# Nanobody substitutions against an elongation factor Tu-type domain

The target is a eukaryotic elongation factor Tu-type domain-containing protein.

Target sequence: MAVFPCKLRILPEMIFNKRAPIVVGVRVEAGIVRVGTPICVPSRECVHLGRIFSIESNHKPVEEARTGMEVCIRIDPTDGETPKLYGRHFDLNDLLVSKISRESIDVMKEYFRSDLKKEDWKLMIELKESLDIS

Starting nanobody, numbered sequentially along the chain: QVQLVESGGGLVQAEGSLRLSCLVSGDIGRYYVLGWYRQAPGKQREFVARISTDGSTDYADSVRGRFTISKDNSKKTLYLQMGSLQPEDTAVYYCRLTTSRSYWGQGTQVTVSS

Co-folded model of the target and the binder:
């Protein structure tokens, strides 16, 4: 599956729901966040939070948000996984990133190469190293 | 169309108690944070307490254990129960609603005499 690279910073005043679903305001620090993106926390042993169910900008649903935007995201847990909690498993000091994989990187190279800018590909390389992907 | 109206402020003796209310009107959506902030004369506005949609709360260290934030969804009202009040708690207290943007009330004065 295609996974667009993103790096998100939680906005301290925008912790709307701390438990499943996790609903927080974020600034997109780098890359592109899209509905469906799997999210993990590298600084917490890459704990998987779930998938982005929805993104809102100014109370309106959007399908994606790019670097510099501040949006509200809802992260739903994956079936069969224990839900994660803001404050217990991660907090505002942790960055959230796309949970990319070798498979997702290959899909992006093959089918979505022109959809990413140079800086997005640099982020992909950064995340590949952070997530210890061969 | 979102409006926030604070009430319950006043003059109280040190070690006394007050309960602040904030009536929230308008469509605030499914996910939000409600909070209290305060501003003393000559100081910047500071965080006091907040409560999220799911009922989870956060407090500034200076008020933890003395103040309790709560909400009543049926009355669309945010509360701040203030106990063990000290003169340094004297300030204008503001209600804040945060969604994808922030809304502020006009404030209510709390004065704690020694």
């Amino acid at each position: 599956m295609a996974v667009f690279p993103c790096k998100l910073r939680i906005l301290p005043e925008m912790i709307f729901n701390k438990r499943a679903p996790i609903v927080v305001g974020v600034r997109v620090e780098a890359g592109i966040v899209r509905v469906g993106t799997p999210i993990c926390v590298p600084s917490r042993e890459c704990v998987h939070l779930g998938r982005i169910f929805s993104i809102e900008s100014n109370h309106k649903p959007v399908e994606e948000a790019r670097t510099g935007m501040e949006v509200c995201i809802r992260i739903d847990p994956t079936d069969g996984e224990t839900p994660k909690l803001y404050g217990r498993h991660f907090d505002l000091n942790d960055l959230l990133v796309s949970k990319i994989s070798r498979e997702s990187i290959d899909v992006m190279k093959e089918y979505f190469r022109s959809d990413l800018k140079k800086e997005d590909w640099k982020l992909m390389i950064e995340l590949k190293e952070s997530l210890d992907i061969s | 169309q979102v409006q926030l109206v604070e009430s319950g402020g006043g003059l109280v003796q040190a070690e006394g108690s007050l309960r602040l209310s904030c009536l929230v009107s308008g469509d605030i959506g499914r996910y939000y944070v409600l909070g209290w902030y305060r501003q003393a004369p000559g100081k910047q506005r500071e965080f006091v307490a907040r409560i999220s949609t799911d009922g989870s709360t956060d407090y500034a260290d200076s008020v933890r254990g003395r103040f309790t934030i709560s909400k009543d969804n049926s009355k669309k009202t945010l509360y701040l129960q203030m106990g063990s009040l000290q003169p340094e708690d004297t300030a204008v207290y503001y209600c804040r609603l945060t969604t994808s943007r922030s809304y502020w009330g006009q404030g209510t004065q709390v004065t704690v005499s020694s």

All structures and binding effects described here were computed, not measured.

## S100P

The first variant carried S100P in the binder's CDR3, where Ser100 lay against the target's Asn58 and hydrogen-bonded to the His59 backbone. In simulations, it was predicted to bind less favorably than the starting design and was not kept. No reliable binding geometry emerged. Proline lacks a hydroxyl and restricts the backbone, and either could have mattered.

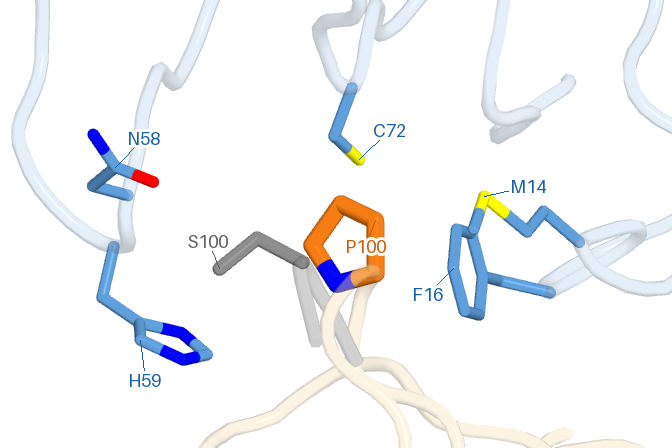
S100P beside target Phe16, Asn58 and His59, with the old side chain gray, the new one orange and target residues blue. Only one of the repeated predictions is pictured each time, with dashes for its possible hydrogen bonds; a bond that most other predictions lack is treated as absent in the text.

## Y31S

Y31S replaced a CDR1 tyrosine that rested on the target's Phe16, Asn17 and Val23. The likely effect was much weaker binding, so Tyr31 stayed. The complex could not be modelled with confidence, but serine was probably too small to cover this largely hydrophobic patch.

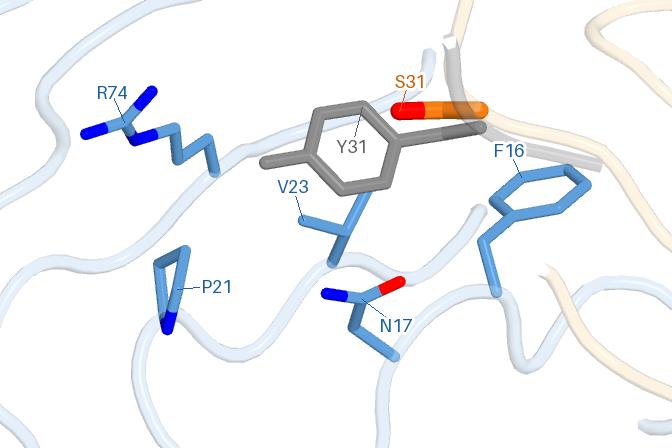
Y31S with target Phe16, Asn17 and Val23.

## Y31F and T98F

This variant combined Y31F, at that same patch, with T98F in CDR3, where Thr98 grazed the target's Glu13, Met14 and Phe16. The pair was predicted to weaken binding sharply and was dropped. The binder's placement was uncertain, and the lost hydroxyl at 31 could not be separated from the added bulk at 98.

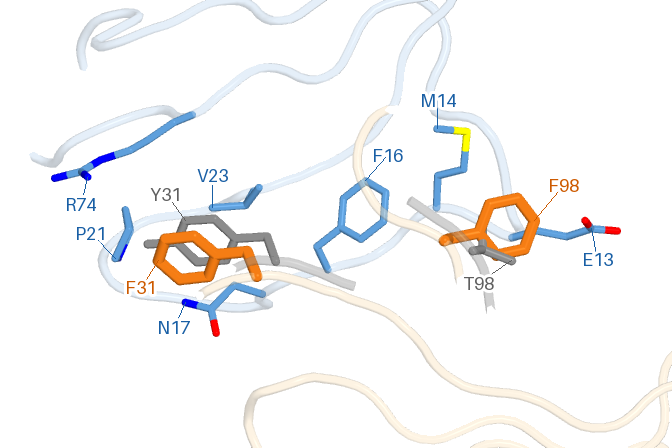
Y31F and T98F with target Glu13, Met14, Phe16 and Val23.

## S56L

S56L altered a CDR2 serine lying against the target's Lys18. With it, the binder was expected to bind about as tightly, and Ser56 was retained. Leucine also met Lys18, and binder Arg101 reached target His59. However, the binder lost its Ser52 hydrogen bond to target Ile15 and its Asp58 salt bridge to Lys18, so gains and losses may have cancelled.

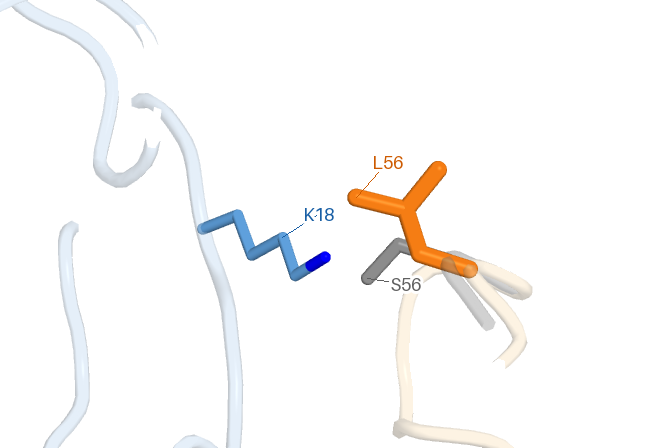
S56L with target Lys18.

## R50T

R50T shortened a CDR2 arginine that only brushed the target's Pro12 and Glu13. The modelled variant bound about as favorably as the starting design, which remained the best design so far. Threonine made no lasting contact, suggesting that the arginine had contributed little despite the nearby glutamate.

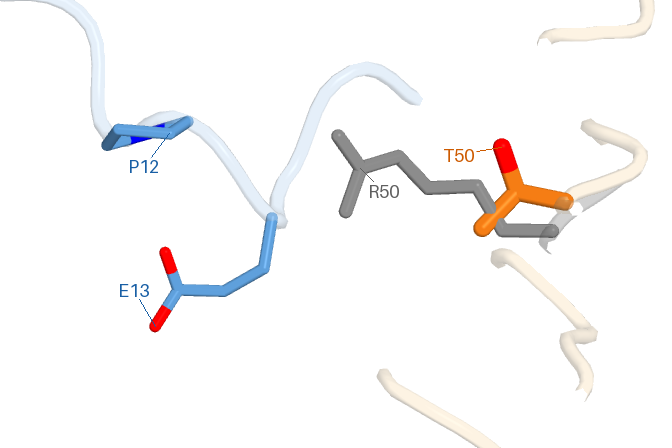
R50T with target Pro12 and Glu13.

## T99G

T99G removed a CDR3 side chain from a residue that touched and hydrogen-bonded to the target's His59. The predicted effect was weaker binding, and Thr99 stayed. No dependable model resulted, though glycine may have both given up contact and loosened the loop.

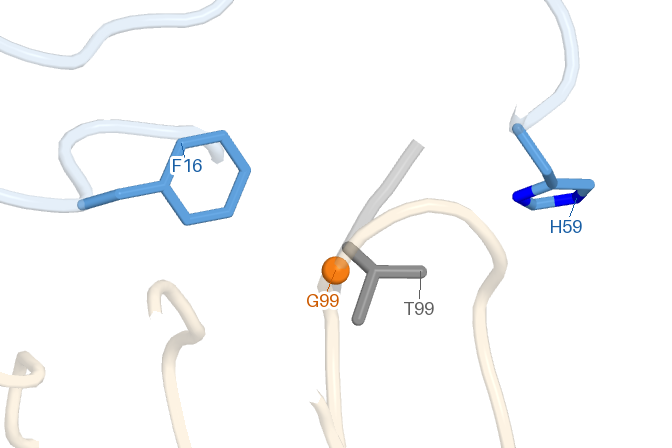
T99G with target Phe16 and His59.

## T98I

T98I changed the CDR3 threonine at the fringe of the target's Glu13, Met14 and Phe16. It was predicted to strengthen binding and gave the new best design so far. Isoleucine settled against all three residues. Binder Ser100 also reached target Glu56 and binder Arg101 met target His59, although the Asp58 salt bridge to target Lys18 was lost. Isoleucine keeps threonine's branched shape while adding nonpolar surface, which probably suited the methionine and phenylalanine.

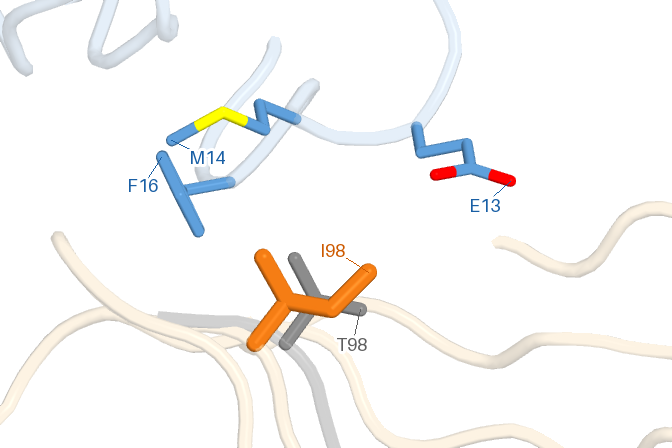
T98I with target Glu13, Met14 and Phe16.

## S52G

On the T98I design, S52G removed a CDR2 hydroxyl from a residue hydrogen-bonded to the target's Ile15 backbone. The variant was expected to bind about as tightly and was not adopted. Gly52 barely reached target Ile15 and Phe16, while other contacts shifted, including a restored salt bridge from binder Asp58 to target Lys18. The serine's bond appeared dispensable.

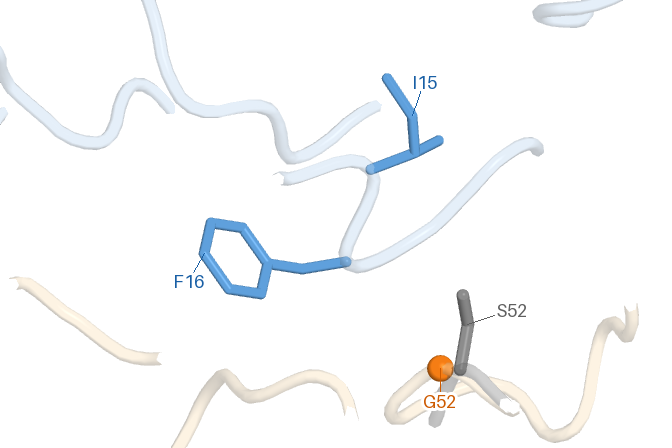
S52G with target Ile15 and Phe16.

## S100M

S100M replaced the CDR3 serine that now touched the target's Glu56 and Asn58 and bonded to the His59 backbone. In simulations, this variant was predicted to bind more favorably than the best design so far, and the substitution was carried forward with T98I.

Methionine occupied a different site, formed by the target's loop residues Met14 and Phe16 and strand residues Gly25, Glu70, Val71 and Cys72. Binder Ile98 lost contact with target Phe16 as Tyr31 regained it, and binder Thr99 lost its hydrogen bond to target His59. Burying a long, flexible, nonpolar side chain probably outweighed the polar contacts given up.

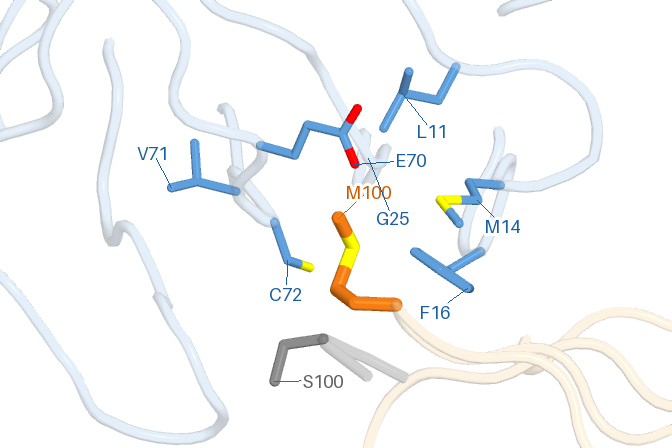
S100M with target Met14, Phe16, Gly25, Val71 and Cys72.

## Y31F and D54R

Y31F was next paired with D54R in CDR2. Binder Tyr31 had rested on target Phe16 and Val23, while Asp54 touched target Asn17 and hydrogen-bonded to the Lys18 backbone. The likely effect was far weaker binding, and neither substitution was kept. The model gave no trustworthy arrangement. Arginine might have been repelled by the target's Lys18 and Arg19, but the missing tyrosine hydroxyl could equally have been responsible.

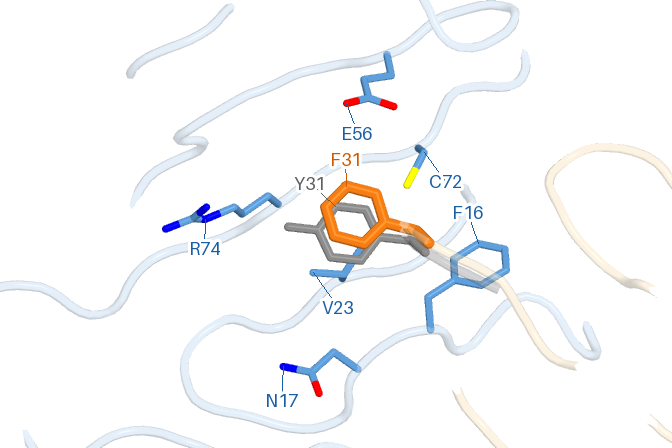
Y31F with target Phe16, Asn17, Val23 and Arg74.

## M100G

M100G removed the CDR3 side chain lodged among the target's Met14, Phe16, Gly25, Glu70, Val71 and Cys72. It was predicted to weaken binding greatly, so Met100 stayed. Glycine only skimmed target Met14 and His59. New contacts from binder Tyr31 to target Asn17 and from Thr99 to target His59 apparently could not compensate, supporting the value of filling this pocket.

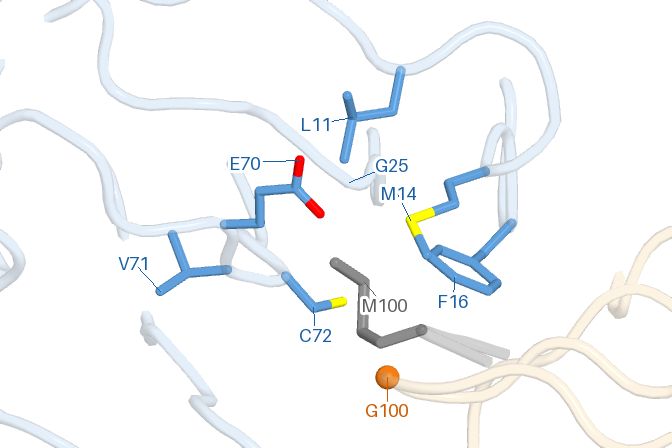
M100G with target Met14, Phe16, Val71 and Cys72.

## D54L

D54L alone replaced the CDR2 aspartate that met the target's Asn17 and Lys18 backbone. The binder was expected to bind much less tightly, and the substitution was discarded. Leucine hardly touched Asn17 and lost the backbone bond. Binder Tyr37, Ser52 and Ser56 also lost contacts, while Tyr31 gained target Glu56 and Cys72. A side chain unable to hydrogen-bond probably fitted this polar loop poorly.

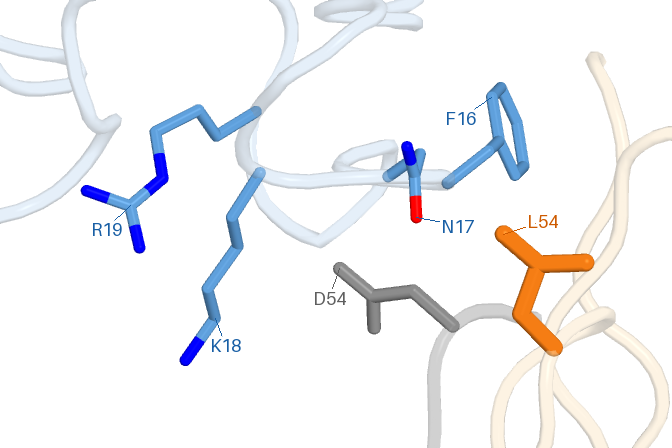
D54L with target Asn17, Lys18 and Arg19.

## D54G and D58L

This variant changed both Asp54, at the target's Asn17 and Lys18, and CDR2 Asp58, then only loosely touching Lys18. With D54G and D58L, the modelled complex was far less favorable than the best design so far, and both were dropped. Gly54 grazed target Phe16 and Asn17, and Leu58 made no persistent contact. Binder Ser56 gained a hydrogen bond to target Lys18, while Ser52 lost its bond to target Ile15. Losing the backbone bond at 54 was a plausible cause, though D58L may have contributed.

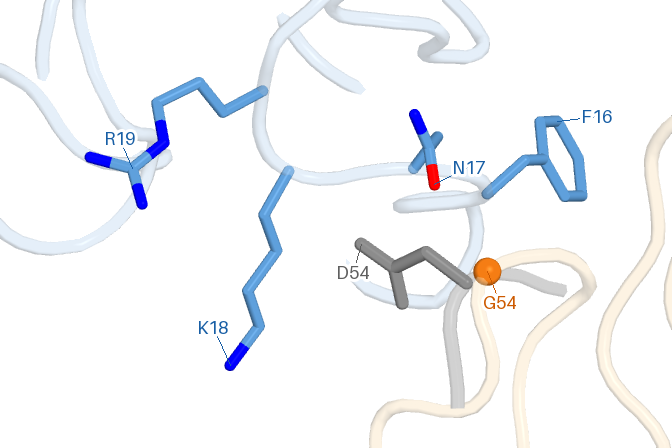
D54G with target Phe16, Asn17 and Lys18.

## D54Q and G55D

D54Q again replaced the aspartate at the target's Asn17 and Lys18, this time with G55D at a neighboring CDR2 glycine that had no stable target contact. The predicted effect was stronger binding, and both substitutions joined the best design so far.

Gln54 lay against target Asn17 and Arg19 and hydrogen-bonded to the backbones of Lys18 and Arg19, with its own backbone also bonding to Arg19. Asp55 made no lasting contact, and binder Ser52 lost its bond to target Ile15. Glutamine's longer reach and its ability to both donate and accept hydrogen bonds may have helped. Asp55 could also have shaped the loop or supplied negative charge near the basic residues, so neither earned sole credit.

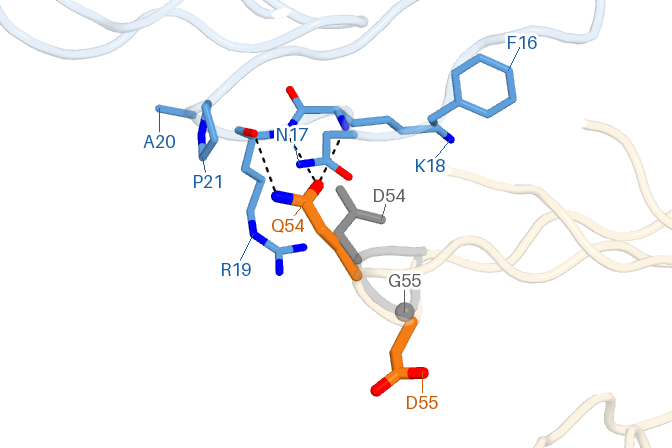
D54Q and G55D with target Asn17, Lys18 and Arg19.

## Y32F

Y32F removed the hydroxyl from a CDR1 tyrosine in marginal contact with the target's Phe16. It was predicted to leave binding essentially unchanged, and Tyr32 was retained. Phenylalanine made the same light contact, suggesting that the hydroxyl mattered little.

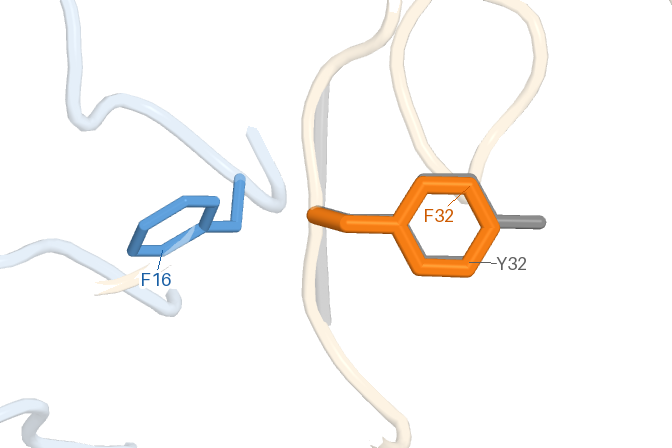
Y32F with target Phe16.

## The final design and what the predictions favor

The best design overall carried D54Q, G55D, T98I and S100M. It was predicted to bind far better than the start, with a confidently modelled interface.

Final sequence: QVQLVESGGGLVQAEGSLRLSCLVSGDIGRYYVLGWYRQAPGKQREFVARISTQDSTDYADSVRGRFTISKDNSKKTLYLQMGSLQPEDTAVYYCRLITMRSYWGQGTQVTVSS

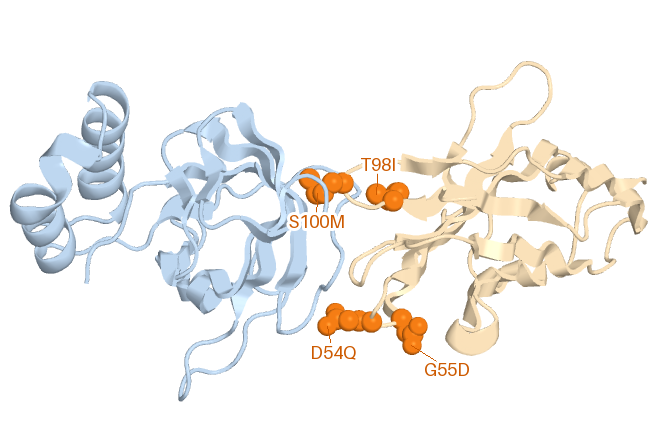
The final complex, with the target pale blue, the binder pale orange and side chains that differ from the start as orange spheres.

The predictions favored nonpolar coverage around the target's Met14 and Phe16. Binder position 100 did best with a long, flexible methionine reaching toward target Val71 and Cys72. Position 98 favored a branched isoleucine, although its only firm contact in the final model was target Glu13. Tyr31 covered target Phe16 and Val23, with binder Val33 also against Phe16. Every variant replacing Tyr31 fared much worse, but phenylalanine was never tried alone.

Along the target's Phe16 to Arg19 loop, the predictions favored hydrogen bonding, supplied by binder Thr53 and by Gln54 in the company of Asp55. The final model also had salt bridges from binder Asp58 to target Lys18 and from binder Arg96 to target Glu13, which binder Tyr37 hydrogen-bonded as well. Their individual value was not isolated, and the possible repulsion between binder Arg30 and target Arg74 went untested.

Binder positions 32, 50, 52 and 56 tolerated the substitutions tried, without predicted gain. The predictions argued against serine at 31, leucine at 54, glycine at 99 or 100, and proline at 100.